Student: How does an antibody grip a mostly helical surface where acidic and basic side chains mingle with prolines and aromatic rings? That is the problem on the globin domain of Ascaris suum extracellular globin.

The target is: CMKSLEHAKVDTSNEARQDGIDLYKHMFENYPPLRKYFKNREEYTAEDVQNDPFFAKQGQKILLACHVLCATYDDRETFNAYTRELLDRHARDHVHMPPEVWTDFWKLFEEYLGKKTTLDEPTKQAWHEIGREFAKEINKHGR

The starting Fv is: VH: QVQLVQSGAEVKKPGASVKVSCKASGYTLTDGLIHWVRQAPGQGLEWMGYIDAGYDAIKYNEKFRGKATMTSDTSASTAYMELSSLRSDDTAVYYCARSTYIISPLDYWGQGTTVTVSS VL: DIVMTQSPSTLSASVGDRVTITCKASQDIIILLAWYQQKPGKAPKLLISDASTLQSGVPSRFSGSGSGTEFTLTISSLQPDDFATYFCQQYLYLPLTFGQGTKLEIK

Co-folded model of the target and the binder:
């Protein structure tokens, strides 16, 4: 799964910022439920996402989180601790996403990666497994 | 073309069980969710739960926990719902329906399976 | 659980009429509402998603509007094929819940 992330860069370059914006454009185009969690942006189109610098920053944060989850997957205790921190961070910001939205994110992310690079079947299955373990940990502690 | 084909009508006695199948074609079963929806005679639609074959996750409407058991067989592209300890008020048409995400509409529906429970 | 309340329960109208069906949610569901059409003996069919997005292959005489807690389905010029029962359904929160249905009878 780390090789698939080479095409979704996490740095301050314009290319890396565009990768994060592209993820959010994909999510807003295909998953209107997400709009609830972005105050004053509930009716944003993909073009609005492209033009709002907020989404470049948020996209980098999401891509970084995906890199960390991928890198820590083989150390389950670290993976679970990071997953819990992501949930706690959202709770502190008064963003209470139900487990279903967290799970749907992973389907959206895999779709996004498939647009950026070719994913062979073993790589797809690796991301399914990461998403499944993430969702299990969220369900234990997000209630 | 996406299509959901359900098993045929069943007539059962109280106390028996029934297993309804929902065979999917035109997409990979692991790329979406299969929901089960009940419609009692002359009544509206009632969501029973979903199975997500891609993430091995199942969510039941609490009203049907213990009554319904959902499973899937990805190699057969088929989802199943078993109803246990049937009663006359379980008489209904049972639909399977697909969604892409958990929080999304039900875009394709099976033809329905009529389950009749009578003594 | 979010209660979805449709009105009217039964509606009689003539071919060519403009028909409006209303759906009210017990909580704010943003735009996460679908409309389904069901003909006797058949499965429901998705007409509209996200309150106003018309599904592919659905005639343009169908339209939806609304947000928050109040939503409408409109048929601009009723056709004989539109005889059916219509259901709204919210999908923001589990359990997913449907309205009680509106039976559209063509005179």
């Amino acid at each position: 799964c780390m090789k698939s992330l080479e095409h979704a860069k996490v740095d301050t370059s314009n290319e890396a910022r565009q990768d994060g914006i592209d993820l959010y454009k994909h999510m807003f185009e295909n998953y209107p439920p997400l709009r609830k969690y972005f105050k004053n942006r509930e009716e944003y189109t993909a073009e609005d996402v492209q033009n709002d610098p907020f989404f470049a920053k948020q996209g980098q944060k999401i891509l970084l989180a995906c890199h960390v989850l991928c890198a820590t997957y083989d150390d389950r205790e670290t993976f679970n601790a990071y997953t819990r921190e992501l949930l706690d961070r959202h709770a502190r910001d008064h963003v209470h996403m139900p487990p279903e939205v967290w799970t749907d994110f992973w389907k959206l992310f895999e779709e996004y990666l498939g647009k950026k690079t070719t994913l062979d079947e073993p790589t797809k299955q690796a991301w399914h497994e990461i998403g499944r373990e993430f969702a299990k940990e969220i369900n234990k502690h997000g209630r | 073309q996406v299509q959901l084909v359900q098993s045929g009508a069943e007539v059962k006695k109280p106390g028996a069980s029934v297993k309804v199948s929902c065979k999917a074609s035109g997409y990979t079963l692991t790329d979406g969710l299969i929901h089960w929806v009940r419609q009692a005679p002359g009544q509206g639609l009632e969501w029973m739960g979903y199975i997500d074959a891609g993430y091995d996750a199942i969510k039941y409407n609490e009203k049907f926990r213990g009554k319904a058991t959902m499973t899937s067989d990805t190699s057969a592209s088929t989802a199943y719902m078993e109803l246990s300890s049937l009663r006359s008020d379980d008489t209904a048409v049972y639909y399977c329906a697909r969604s892409t995400y958990i929080i999304s509409p039900l875009d394709y529906w099976g033809q329905g399976t009529t389950v009749t429970v009578s003594s | 659980d979010i209660v979805m309340t449709q009105s009217p329960s039964t509606l009689s109208a003539s071919v060519g009429d403009r028909v409006t069906i209303t759906c009210k949610a017990s909580q704010d569901i943003i735009i996460l509402l679908a409309w389904y059409q069901q003909k006797p003996g058949k499965a429901p069919k998705l007409l509209i998603s996200d309150a106003s997005t018309l599904q592919s292959g659905v005639p343009s005489r169908f339209s939806g509007s609304g947000s928050g807690t109040e939503f409408t389905l409109t048929i601009s010029s009723l056709q004989p094929d539109d005889f059916a029962t219509y259901f709204c359904q919210q999908y923001l929160y589990l359990p997913l819940t449907f309205g009680q249905g509106t039976k559209l009878e063509i005179k």

Tutor: It has to suit both the charges and the nonpolar patches. Every structure and binding effect here comes from a model, with no experiment behind it. HC and LC mark the antibody's heavy and light chains, and unprefixed residues are the target's. Numbering runs sequentially along each chain. Each mutant is built on, and compared with, the best design so far, called the template.

Student: What does LC Y93L do in CDR-L3?

Tutor: It is predicted to bind far worse. The tyrosine only grazes K36, yet with leucine the antibody cannot be placed reliably. So faint a contact does not explain so large a loss.

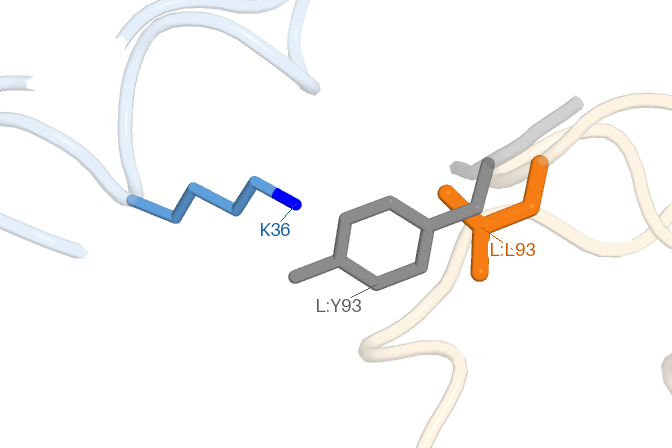
LC Y93L near K36, with the old side chain gray, the new one orange and target residues blue. In every panel, a dashed line is a polar contact in that particular model; the discussion ignores those that don't recur across predictions.

Student: And HC Y101N, in CDR-H3?

Tutor: Computed binding hardly moves. The tyrosine lies against Y31, D104, K107, L108 and E111, hydrogen-bonding to E111. With asparagine, the antibody docks differently and this residue bonds to E85, so the tie says little about the ring's value at the original site. The tyrosine stays.

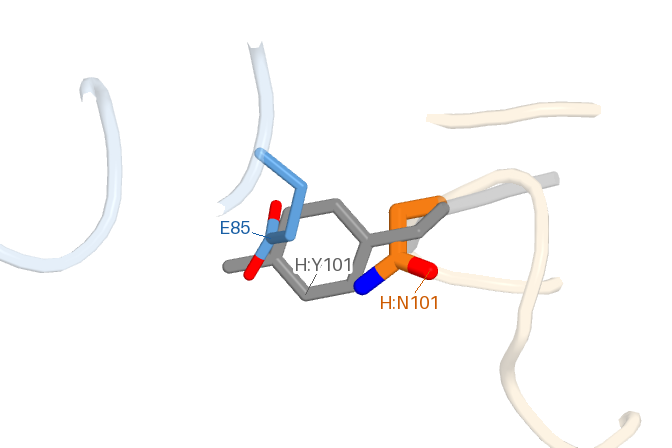
HC Y101N near E85, with the old binder laid onto the new pose.

Student: What about HC I103L in the same loop?

Tutor: Expected affinity is about the same, and isoleucine stays. Both isomers touch Y31, P33 and E100, and both hydrogen-bond to D104 through the backbone, so either branching pattern seems to fit.

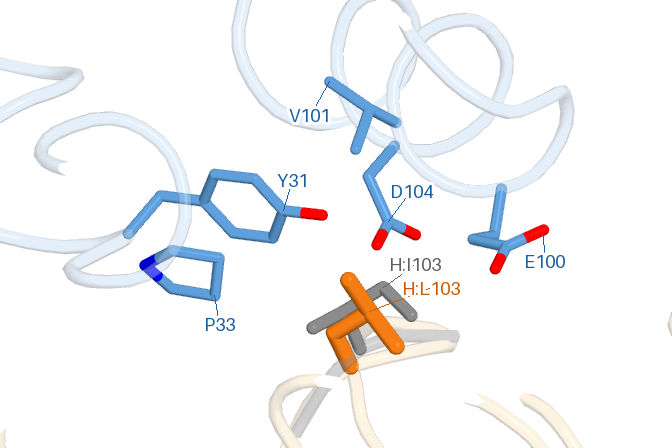
HC I103L among Y31, P33, E100 and D104.

Student: How does HC G54N fare in CDR-H2?

Tutor: It is predicted to bind about equally well and is not kept. Glycine brushes H128 and R132, asparagine only H128. Backbone hydrogen bonds to K107 appear elsewhere while HC D52 loses its salt bridge to that lysine, perhaps an even trade.

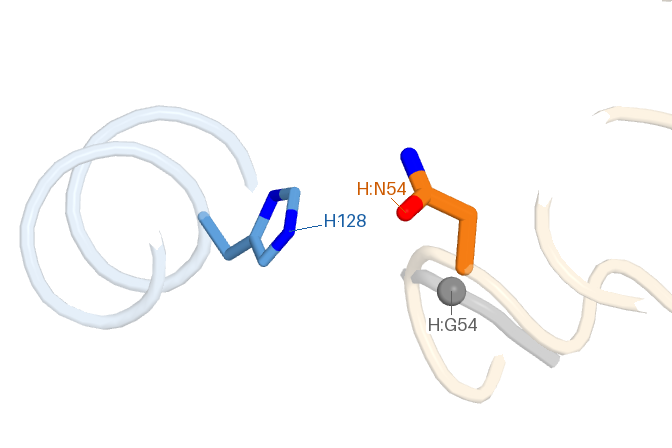
HC G54N beside H128.

Student: What happens with LC I30F in CDR-L1?

Tutor: Computed binding goes up, and this mutant becomes the template. Isoleucine touches only K36, whereas phenylalanine also reaches R35 and E42. Long charged side chains have nonpolar stems, which a broad ring can plausibly cover. Meanwhile, K107 swaps its salt bridge with HC D52 for a hydrogen bond to the HC T100 backbone.

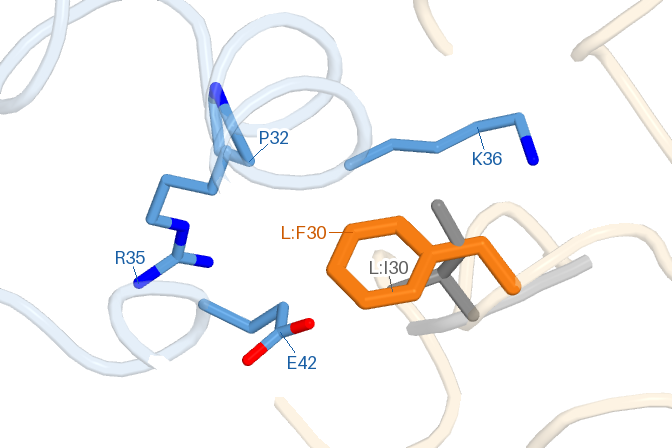
LC I30F with P32, R35, K36 and E42.

Student: Suppose HC Y101F + LC L32A come together?

Tutor: The pair is about as likely to bind, by the model, so the template stands. Phenylalanine lacks the hydroxyl and loses E111 but keeps the ring's other partners. Alanine, in CDR-L1, still touches P33 as leucine does. The surviving packing may be enough.

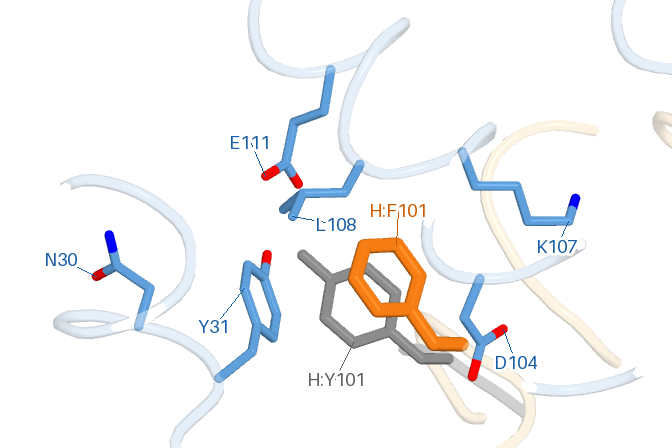
HC Y101F among Y31, D104, K107, L108 and E111.

Student: And LC F30Q + LC Y93E?

Tutor: Predicted binding stays level, and neither is adopted. Glutamine keeps K36 but gives up R35 and E42, while glutamate loses the tyrosine's light touch on K36 and P98. The returning salt bridge from HC D52 to K107 may compensate. Apparently LC position 93 does not always need a ring, though the pair obscures each replacement's own effect.

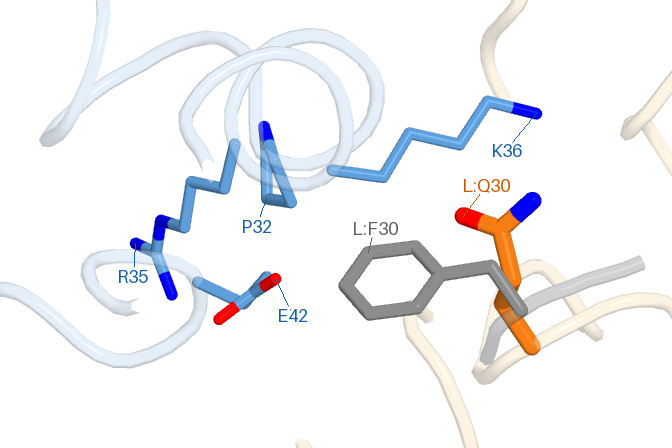
LC F30Q with P32, R35, K36 and E42.

Student: What comes of HC Y55K + HC S104G?

Tutor: They are expected to reduce affinity and are dropped. The CDR-H2 tyrosine rests against T103, W106, G131 and R132, hydrogen-bonding to E110 and the K107 backbone. The mutant docks differently, its lysine just skimming R84. Neither serine nor glycine at HC position 104 makes lasting contact. Losing the ring is the likelier cause, but glycine could also loosen CDR-H3.

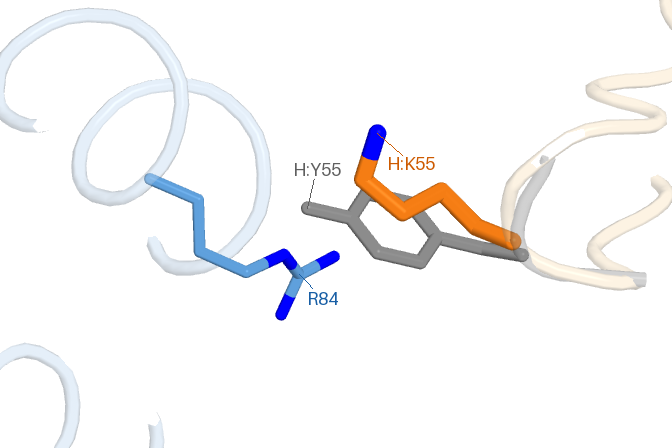
HC Y55K near R84, with the old binder laid onto the new pose.

Student: What does LC L32A do alone?

Tutor: It leaves computed binding essentially unchanged. Both side chains reach P33, suggesting that a methyl group suffices against this proline. The template keeps leucine.

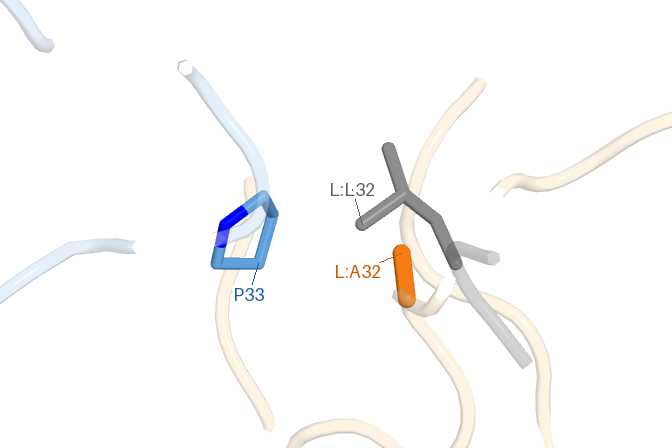
LC L32A beside P33.

Student: And LC L92I, in CDR-L3?

Tutor: No real change in affinity is predicted, so leucine remains. Either isomer leans on K36, presumably offering it a similar nonpolar surface.

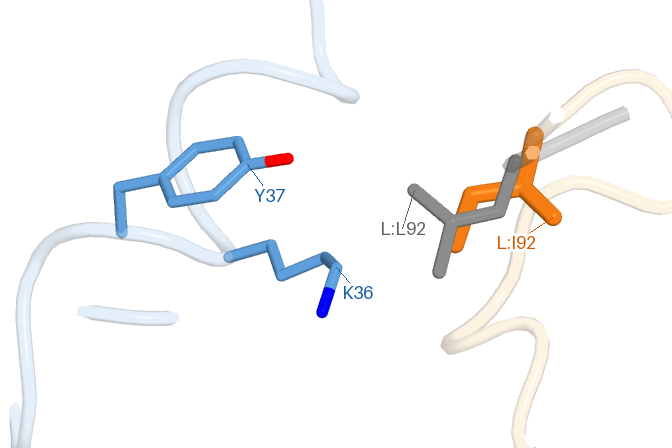
LC L92I with K36 and Y37.

Student: How about HC T100K + HC I102Q in CDR-H3?

Tutor: This mutant is predicted to bind better, and both replacements join the template. Lysine trades threonine's backbone hydrogen bond to K107 for a salt bridge with E111. Glutamine preserves isoleucine's contacts with E100, T103 and D104, including the backbone bond to D104, and its amide may suit those polar neighbours. HC D52 also regains K107. The new charge pair is a tempting explanation, but neither replacement appears alone.

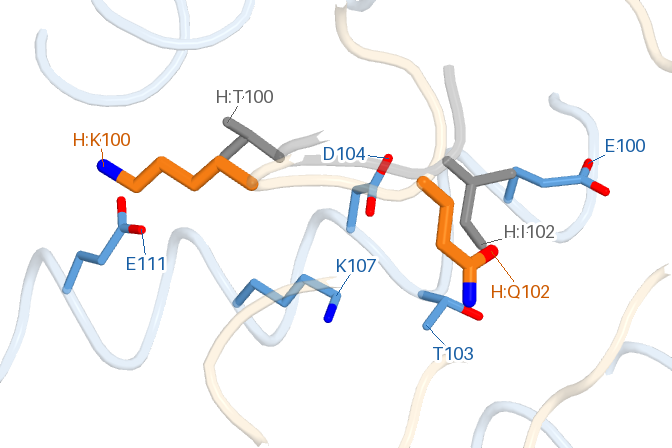
HC T100K + HC I102Q with E100, T103, D104, K107 and E111.

Student: What does HC L33V do in CDR-H1?

Tutor: It makes the antibody more likely to bind, by the model, and is carried forward. Leucine and valine both scarcely reach K107, so direct contact does not explain it. Elsewhere, E100 gains a hydrogen bond and packing from HC Y50 and a salt bridge from HC K59. The smaller side chain may let CDR-H2 settle closer.

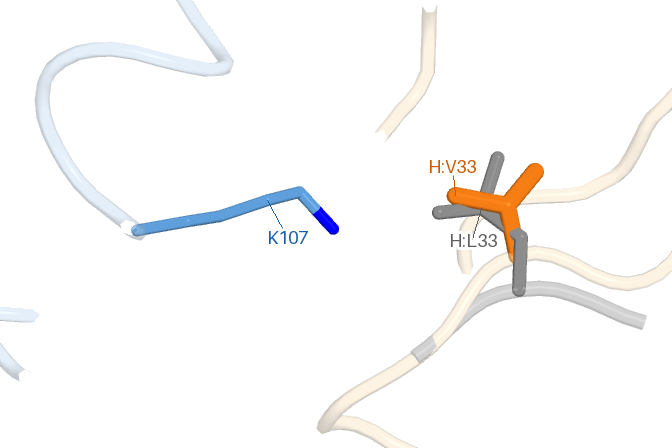
HC L33V near K107.

Student: And HC Y101F + LC L94S?

Tutor: Computed binding holds steady, and the template is unchanged. Phenylalanine again loses only E111, while serine gives up leucine's contact with E100. Those contacts may be dispensable, or offset by a new salt bridge between HC D31 and K124.

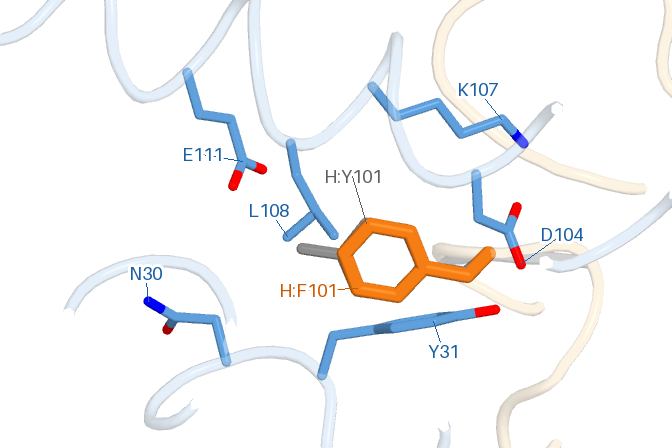
HC Y101F with Y31, D104, K107, L108 and E111.

Student: What about HC K100Y?

Tutor: It is expected to bind about as well, so lysine stays. Tyrosine replaces the salt bridge to E111 with a hydrogen bond and packing, and its backbone bonds to K107. A positive charge thus seems to be just one way of engaging E111.

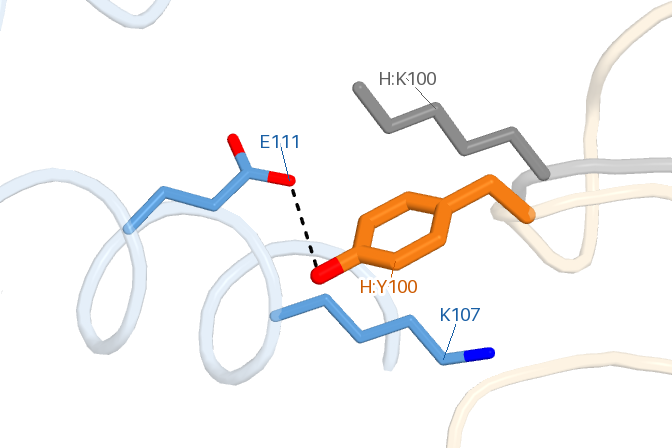
HC K100Y beside K107 and E111.

Student: Which design ranks highest overall?

Tutor: The one carrying LC I30F + HC T100K + HC I102Q + HC L33V. It is predicted to bind far better than the start, with a confidently modelled interface.

Its sequence is: VH: QVQLVQSGAEVKKPGASVKVSCKASGYTLTDGVIHWVRQAPGQGLEWMGYIDAGYDAIKYNEKFRGKATMTSDTSASTAYMELSSLRSDDTAVYYCARSKYQISPLDYWGQGTTVTVSS VL: DIVMTQSPSTLSASVGDRVTITCKASQDIFILLAWYQQKPGKAPKLLISDASTLQSGVPSRFSGSGSGTEFTLTISSLQPDDFATYFCQQYLYLPLTFGQGTKLEIK

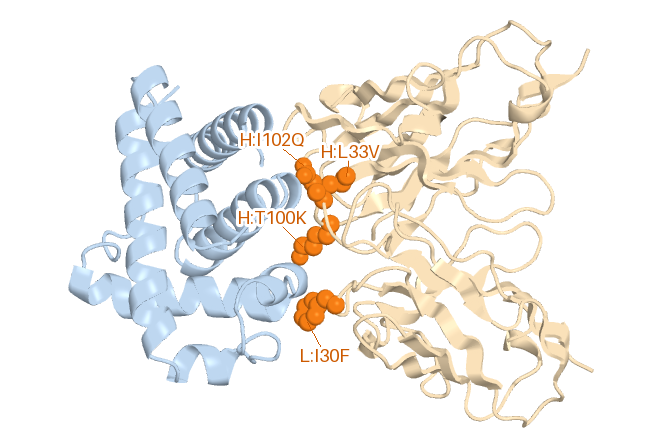
The whole final complex, with the target pale blue, the binder pale orange and side chains that differ from the start as orange spheres.

Student: So what does this target want from a binder?

Tutor: The predictions favor aromatic rings against its helices, surrounded by matched charges. HC Y55 and HC Y101 provide the broadest packing, and the latter's hydroxyl appears optional. Acidic HC D52 and HC D56 meet K107 and R132, while basic HC K59 and HC K100 meet E100 and E111, though tyrosine serves equally at HC position 100. HC Q102 and HC I103 hold D104 through their backbones, and valine is preferred to leucine at HC position 33.

On the light chain, LC F30 covers R35, K36 and E42 and ranks above isoleucine, while a small nonpolar residue suffices at LC position 32. The predictions argue against LC Y93L and HC Y55K + HC S104G, and for caution with HC Y101N, which ranks level but changes how the antibody docks.